A tryptophan in a loop is the landmark of this site. Large, flat and greasy, it can also hydrogen-bond, and it sits beside target helices lined with tyrosines, isoleucines and a methionine, with a few charged residues among them. The target is a tetratricopeptide repeat family protein from Rickettsia, and the binder is a 78-residue minibinder. The structures here are computed models, and the verdicts on binding reflect predicted interface quality, with nothing tested at the bench.

Target sequence: MKTIKKAFIQKIKKCTFIFTVPLIFFSSAFAENSTNTINTKQQIVQQSKIQDPSILAEEYLNIGKSFYKLGKYQEAIKNLNLSIKYKAHYADAYNYKGMALAKLRKYEEAIKNYDLAIKYEPDFAEAYSNKGNSLNNLGKYQEAIKSLDFALKYKPYFAVAYNNKGISYQALGKHQEAIENFNLALKYNPRYPEAYYNKGISLMSLWQHQEAIENYNLAIKYKLELS

Starting binder: MKKRKKRLKKAMKILLRFLKKILKREEEMKEKGTDDKILEAFKKKTYKEFRKLDAKLWPLLREDDDDDDNDDFFLFFF

In silico complex, binder last:
Amino acid sequence: MKTIKKAFIQKIKKCTFIFTVPLIFFSSAFAENSTNTINTKQQIVQQSKIQDPSILAEEYLNIGKSFYKLGKYQEAIKNLNLSIKYKAHYADAYNYKGMALAKLRKYEEAIKNYDLAIKYEPDFAEAYSNKGNSLNNLGKYQEAIKSLDFALKYKPYFAVAYNNKGISYQALGKHQEAIENFNLALKYNPRYPEAYYNKGISLMSLWQHQEAIENYNLAIKYKLELS
Amino acid sequence: MKKRKKRLKKAMKILLRFLKKILKREEEMKEKGTDDKILEAFKKKTYKEFRKLDAKLWPLLREDDDDDDNDDFFLFFF
Repeated sequence: MKTIKKAFIQKIKKCTFIFTVPLIFFSSAFAENSTNTINTKQQIVQQSKIQDPSILAEEYLNIGKSFYKLGKYQEAIKNLNLSIKYKAHYADAYNYKGMALAKLRKYEEAIKNYDLAIKYEPDFAEAYSNKGNSLNNLGKYQEAIKSLDFALKYKPYFAVAYNNKGISYQALGKHQEAIENFNLALKYNPRYPEAYYNKGISLMSLWQHQEAIENYNLAIKYKLELS
Repeated sequence: MKKRKKRLKKAMKILLRFLKKILKREEEMKEKGTDDKILEAFKKKTYKEFRKLDAKLWPLLREDDDDDDNDDFFLFFF
């Protein structure tokens, strides 16, 4: 994951199209190296786009997202900070920065960024759900449920939020409530291996072996199909 | 990736075999009229053993997703 020249070049091309690559260069490094036309286009785009803060903010967000998908979370955060520099009230950038911090297991810092995302977009269901997940990882299960209830207020069919709420109830020993939430997660995403697995754990805690076995079978079935 | 899927299948098979053994043993204890307090102790001990097996399975289920996401190296080969 540290250094993949080909994929890094492709990500740079896609993420920095406005700055350098598409410029022209986009696109493939080979085409960019060859022509005066590409150099001229790059220079024009750089001059016009580098001076527009809204465009710069969006480009750094997209670069940050690309590094996040590559698992390069520190590089993602660097670019998301640049995005925030050019657009200070950019809820999406704060949310992705929180996501990258959570992948680094920095859950308290992640929550601070989710709170900023929510401050600038109060109906941001994904940020509430991501906050709930980080609160669960900190063992703050009742606070997680509150955040997840806001996620579900703004996005009622949000399978991930139901699964995370089920995990919170499970950790509190409320296995019937956990199963109800896992069932809602499965209603809105029927091929959700983690929700089947988590439901199986709560069913086992209620000594419902046959139903637990059925859910574990479905968890592995759908995990293998998605892989 | 194939090795992680193979370990997931093996670990799940072990868990399902364990659960089937527990079900059979509980039925045998009930047929013999085993005292309710002894049955409850059996359930409590068995649940602890189940949680140990679950702890081995959980990383395989979650880390495969994280590895795929974290390891966008494989996406670099597109």

The landmark is the target's W207. In the starting model, the binder met the site with its first two helices. L8, M12, L15, L16 and L19 on helix 1 lay along target residues such as I213, Y216 and I220, while helix 2 ran from W207 at one end to Y197 at the other. Each round changed the best design so far, called the parent.

## Round 1: Y47F/W58Y

Both mutations fell on the binder's helix 2. Y47 packed against the target's M204 and S205 and hydrogen-bonded to S205. W58, further along, lay against Y197 and N198.

Relative to the parent, Y47F/W58Y probably binds much better, by the model's reckoning. Both changes were carried forward. F47 gave up the hydrogen bond but kept M204 and S205 and added W207. Y58 stayed on Y197 and let go of N198. The pose shifted, and the binder's E26 gained a hydrogen bond to H209. A purely greasy ring may suit the M204 and W207 corner better than a tyrosine, but the two changes came together and their shares can't be separated.

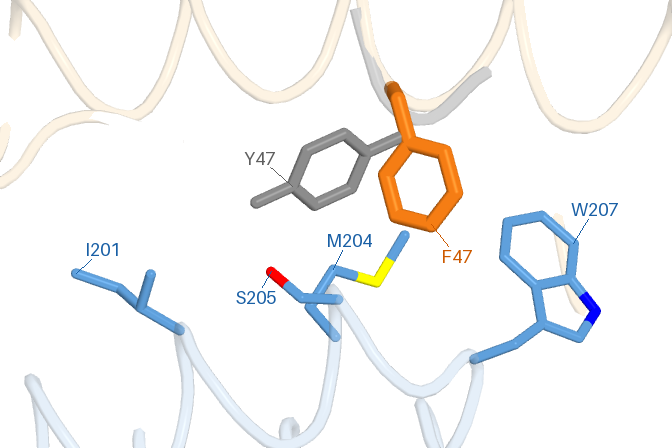
Close-up of Y47F, with the old side chain in gray, the new one in orange, and the target's I201, M204, S205 and W207 in blue. Only one of the repeated predictions is pictured each time, with dashes for its possible hydrogen bonds; the text goes by what most predictions agree on, which may be fewer bonds.

## Round 2: F50W

F50 sat mid-helix 2, one turn on from F47, and packed on the target's I201, M204 and Y216.

The predicted outcome for F50W, with the parent as the point of comparison, was a gain, and a plain one. W50 joined the parent. It kept I201 and M204 and now hydrogen-bonded to Y216. Elsewhere the binder's K20 reached I213 and D54 packed on Y197, while I22 came away from W207. The likely reason is that tryptophan is as greasy as the spot requires yet can also hydrogen-bond, which phenylalanine's side chain can't.

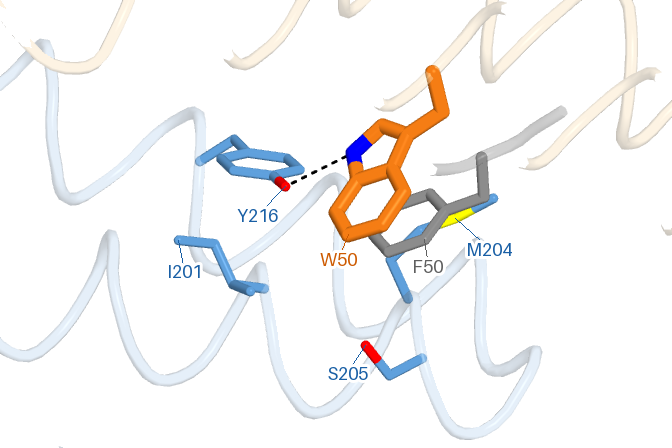
Close-up of F50W, with the target's I201, M204, S205 and Y216.

## Round 3: F77T

F77 belonged to the run of phenylalanines at the binder's C-terminal end, in helix 3. It had no lasting contact with the target.

F77T appeared to have no real effect on predicted binding, and the parent stayed as it was. T77 made no steady contact either. The pose moved a little, costing I22 its packing on H209 and the binder's D64 a salt bridge with the target's K103. Since neither side chain engaged the target, a near-tie is unsurprising.

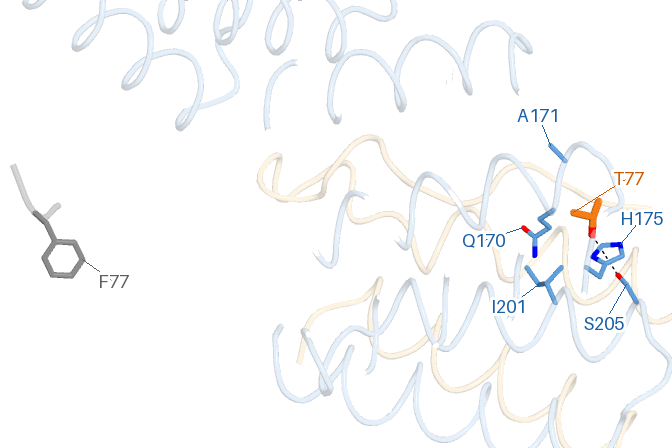
Close-up of F77T, the old binder laid onto the new pose, with the target's Q170, A171, H175, I201 and S205.

## Round 4: T46Y

T46, on helix 2 next to F47, packed against W207. The mutation put a large aromatic ring where a small side chain had been.

Judged against the parent, the T46Y variant's predicted hold on the target was much looser, and T46 was kept. Y46 found no steady contact of its own. I22 returned to W207, but F47 lost M204 and D54 lost its packing on Y197. Tyrosine was probably too bulky for this place, and the neighboring contacts suffered as the pose shifted.

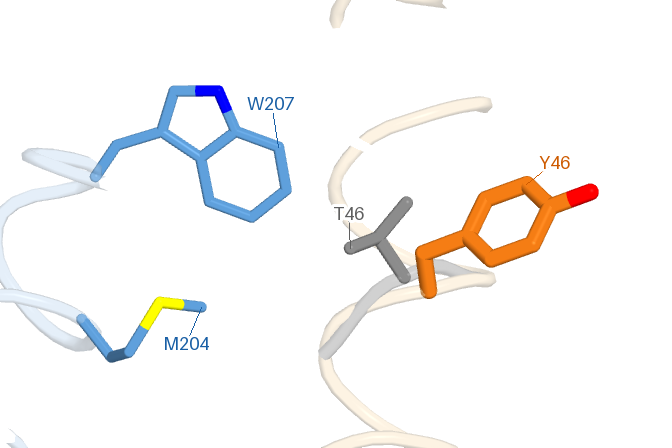
Close-up of T46Y, with the target's M204 and W207.

## Round 5: M12N/D54K

This round paired one mutation on each of the two main helices. M12, on helix 1, packed on the target's Y216 and I220. D54, on helix 2, packed on Y197 and hydrogen-bonded to it.

Relative to the parent, M12N/D54K probably binds far worse, according to the prediction, and neither change was kept. The model could not settle on a believable docking, so there were no new contacts to read. One mutation removed a greasy side chain and the other reversed a charge. Either could have done harm, and this round alone can't say which.

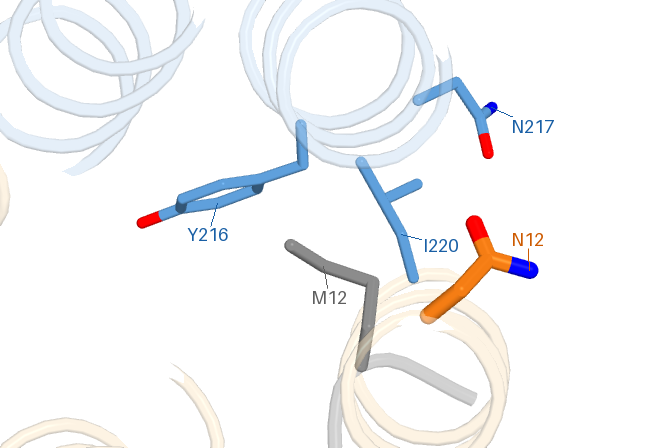
Close-up of M12N, the variant laid onto the earlier design's pose, with the target's Y216, N217 and I220.

## Round 6: D54K

Here the charge reversal was tried by itself. D54 still packed on and hydrogen-bonded to the target's Y197.

The predicted outcome for D54K, set against the parent, was a heavy loss, and D54 stayed. Again no trustworthy docked arrangement emerged. So D54K was enough on its own to bring about a collapse like that of the previous round. The inference is that this spot suits a short, negatively charged side chain, and that a long positive one doesn't replace it.

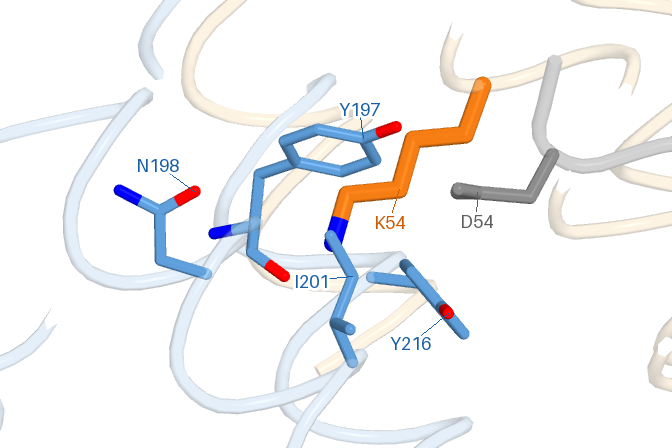
Close-up of D54K, the variant laid onto the earlier design's pose, with the target's Y197, N198, I201 and Y216.

## Round 7: L8N

L8, near the start of helix 1, packed on the target's I220 and K223. Asparagine is of similar size but polar.

L8N appeared to impair predicted binding severely, and L8 was retained. The model lost its grip on the pose, leaving no contacts to compare. A polar amide probably made a poor partner for I220, where leucine had offered a greasy surface.

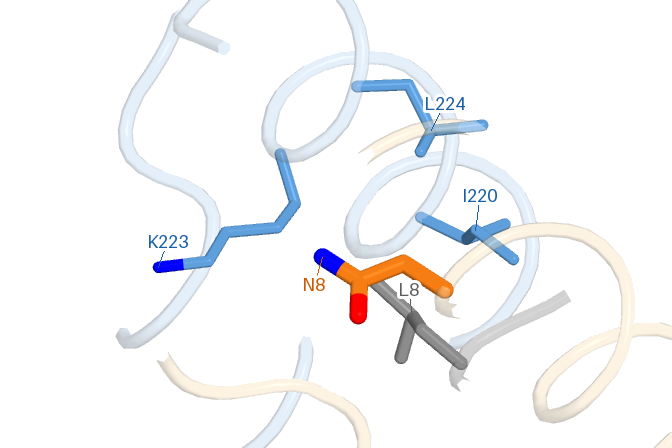
Close-up of L8N, the variant laid onto the earlier design's pose, with the target's I220, K223 and L224.

## Round 8: I22V

I22, toward the end of helix 1, packed on the target's H209 in the parent. The mutation trimmed it by a single carbon.

Judged against the parent, the I22V variant's predicted hold on the target was firmer, by a plain margin, and V22 was carried forward. It packed on W207 instead of H209. The slightly smaller side chain may fit better beside the tryptophan. That explanation is tentative, because I22 had also touched W207 in some earlier models.

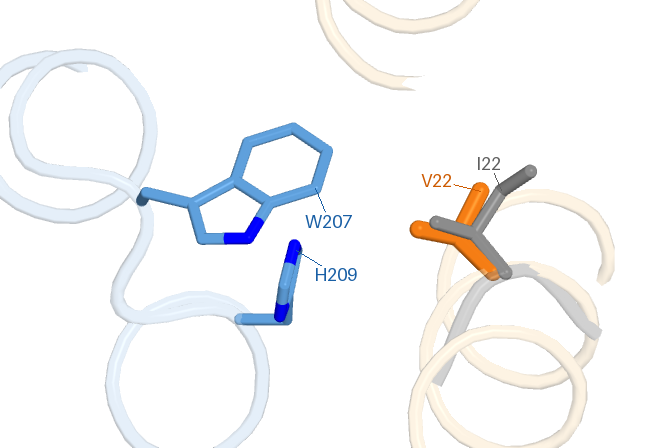
Close-up of I22V, with the target's W207 and H209.

## Round 9: M12N

M12N now came alone, on the parent with V22. M12 still packed on the target's Y216 and I220.

Relative to the parent, M12N probably binds worse, the model suggested, though the binder still docked. M12 remained. N12 held I220 but lost Y216. Some neighbors made up ground: D54 hydrogen-bonded to Y216, L57 packed on Y216 and L61 on I220. Against that, L16 lost N217, D54 lost I201, and Y58 lost its backbone hydrogen bond to Y197. The shorter, polar asparagine probably couldn't replace methionine's greasy reach.

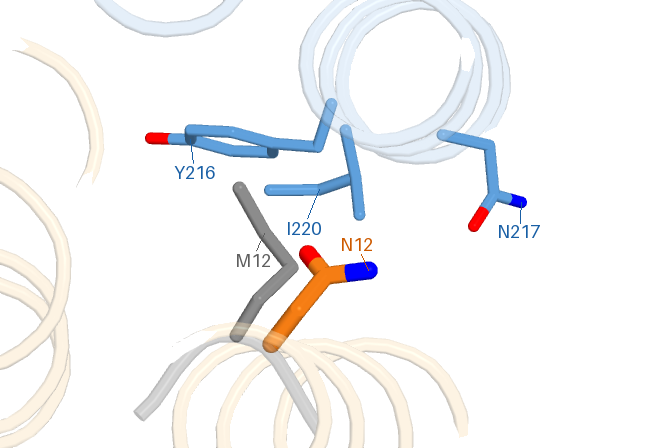
Close-up of M12N, with the target's Y216, N217 and I220.

## Round 10: W50I/Y58W

Two helix 2 positions changed together. W50 packed on the target's I201 and M204 and hydrogen-bonded to Y216. Y58 packed on Y197 and made a backbone hydrogen bond to it.

The predicted outcome for W50I/Y58W, compared with the parent, was a loss, plain but not drastic, and both old residues stayed. I50 kept only M204. W58 spread over E194, Y197 and N198, but the backbone bond was gone. Isoleucine's side chain can't hydrogen-bond to Y216, which may explain part of the loss, though the pairing leaves the shares unknown.

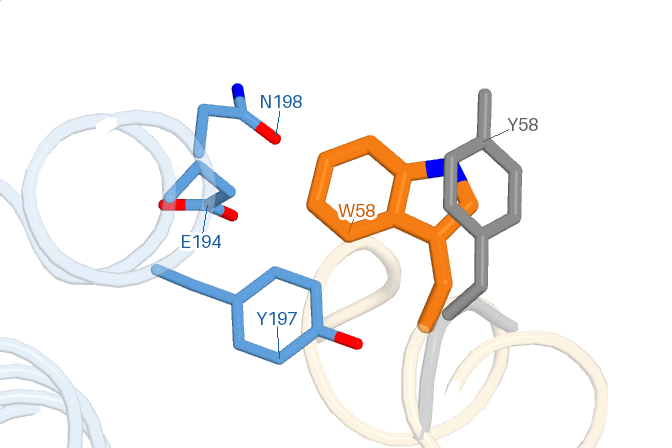
Close-up of Y58W, with the target's E194, Y197 and N198.

## Round 11: F76I

F76 was another phenylalanine in the C-terminal helix 3, with no steady contact to the target.

F76I appeared to have next to no effect on predicted binding, and the parent was unchanged. I76 didn't settle on the target either, though the pose shifted somewhat. One greasy residue had replaced another away from the interface, which fits so small a difference.

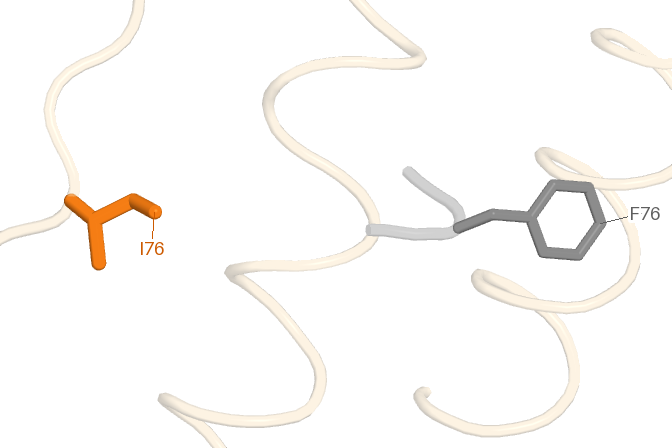
Close-up of F76I, the old binder laid onto the new pose, with no target residue close enough to be drawn.

## Round 12: L15W/D54V

L15, on helix 1, packed on the target's Y216. D54 packed on Y197 and I201, and hydrogen-bonded to Y197 through both its side chain and its backbone.

Judged against the parent, the L15W/D54V variant's predicted hold was far looser, and neither mutation was kept. No dependable pose came out of the model. Valine has neither the charge nor the hydrogen-bonding side chain of aspartate, so D54V is a reasonable suspect. L15W was never tried alone, and its part remains open.

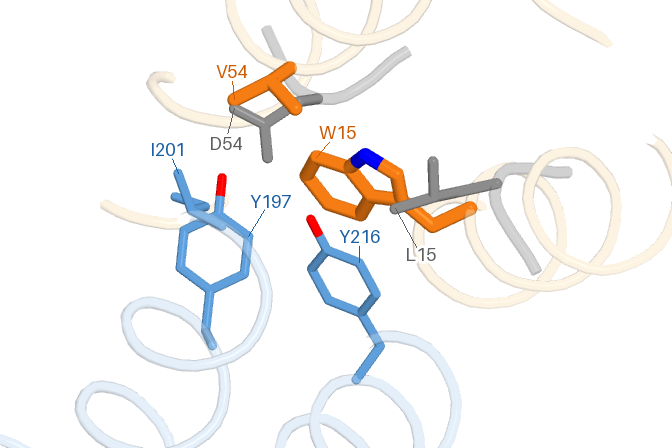
Close-up of L15W and D54V, the variant laid onto the earlier design's pose, with the target's Y197, I201 and Y216.

## Round 13: K5R

K5, near the N-terminal end of helix 1, packed on the target's L224. Arginine kept the positive charge.

Relative to the parent, K5R probably binds about the same, as far as the model could tell, so K5 stayed. R5 still packed on L224, and its side chain added a hydrogen bond to that residue's backbone. The extra bond brought no clear benefit, perhaps because the two side chains are so alike in charge and length.

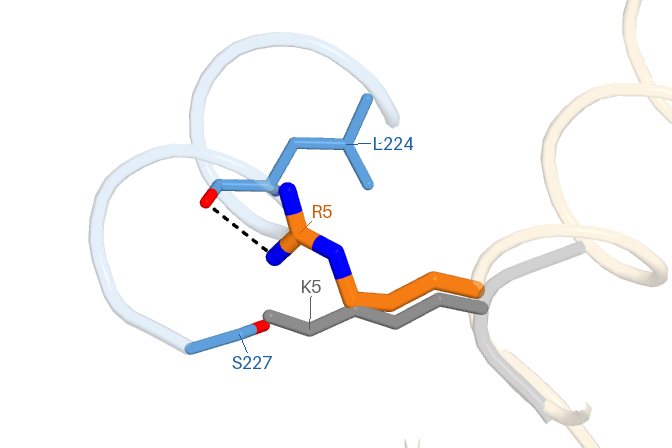
Close-up of K5R, with the target's L224 and S227.

## Round 14: W50F/Y58I

Positions 50 and 58 changed together again. W50 still packed on I201 and M204 with its hydrogen bond to Y216, and Y58 still held Y197 by packing and a backbone hydrogen bond.

The predicted outcome for W50F/Y58I, measured against the parent, was a large loss, and the parent kept both aromatics. F50 packed on M204 and Y216 but lost I201 and the hydrogen bond. I58 made only slight contact with Y197. M12 reached Y197 and L61 gained a backbone hydrogen bond to K223, while E26 lost its bond to H209. Losing an aromatic ring beside Y197 may have hurt, but the two effects can't be divided.

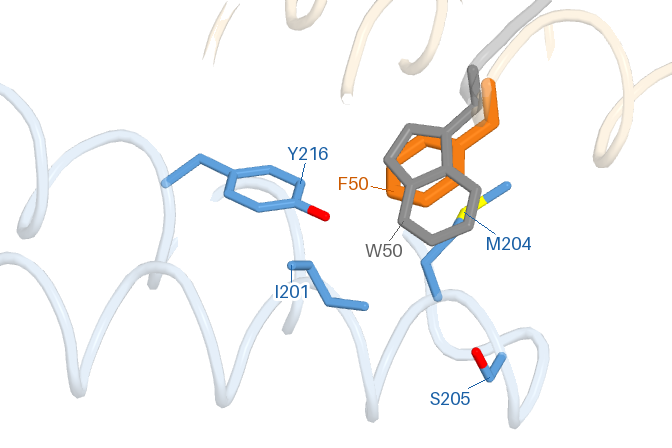
Close-up of W50F, with the target's I201, M204, S205 and Y216.

## Round 15: L60E

L60, near the end of helix 2, had only a marginal contact with the target's K223.

L60E appeared to impair predicted binding badly, and L60 was kept. The model gave no reliable pose. An acid near a lysine might have been expected to help, and so slight an original contact doesn't explain the size of the loss.

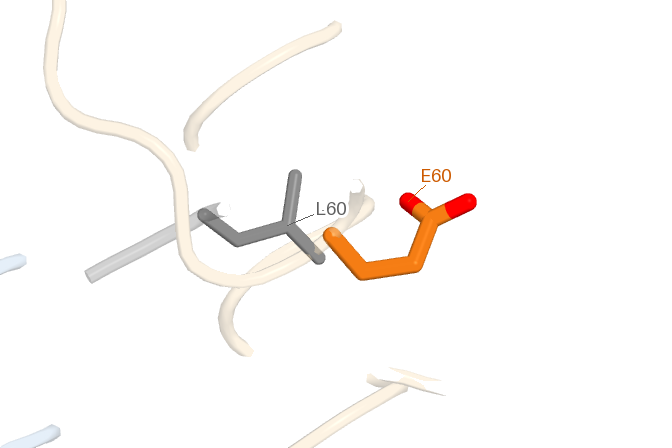
Close-up of L60E, the variant laid onto the earlier design's pose, with no target residue close enough to be drawn.

## Where the design ended

The best design was the parent from round 8, carrying Y47F, W58Y, F50W and I22V. It was predicted to bind far better than the starting binder.

Final binder: MKKRKKRLKKAMKILLRFLKKVLKREEEMKEKGTDDKILEAFKKKTFKEWRKLDAKLYPLLREDDDDDDNDDFFLFFF

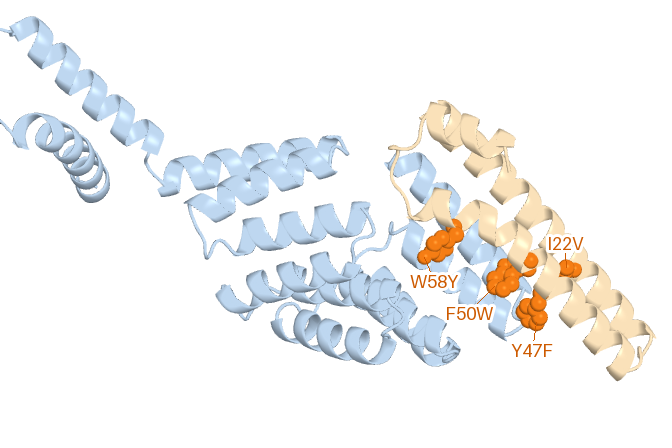
The whole final complex, with the target in pale blue, the binder in pale orange, and the side chains that differ from the start as orange spheres.

## What this target wants from a binder

The predictions favor two helices with a greasy face and a few well-placed polar groups. On helix 1, position 8 calls for a greasy side chain against I220, and position 12 for a long greasy one spanning Y216 and I220. Asparagine was costly at both. At position 22, valine was preferred to isoleucine near W207.

On helix 2, position 46 favors a small residue beside W207, not a tyrosine. Phenylalanine at 47 looks well matched to M204 and W207, though it arrived together with W58Y. Tryptophan at 50 has the clearest support: it improved on phenylalanine by itself, pairing greasy contact with a hydrogen bond to Y216. Position 54 should stay aspartate, facing Y197. Lysine failed there alone, and valine failed in company with L15W. Tyrosine at 58 is the safer choice against Y197, but every test of that position came with a second mutation.

Position 5 seems content with either lysine or arginine, and the tail positions 76 and 77 tolerated change. Glutamate at 60 is best avoided, even though the contacts don't show why.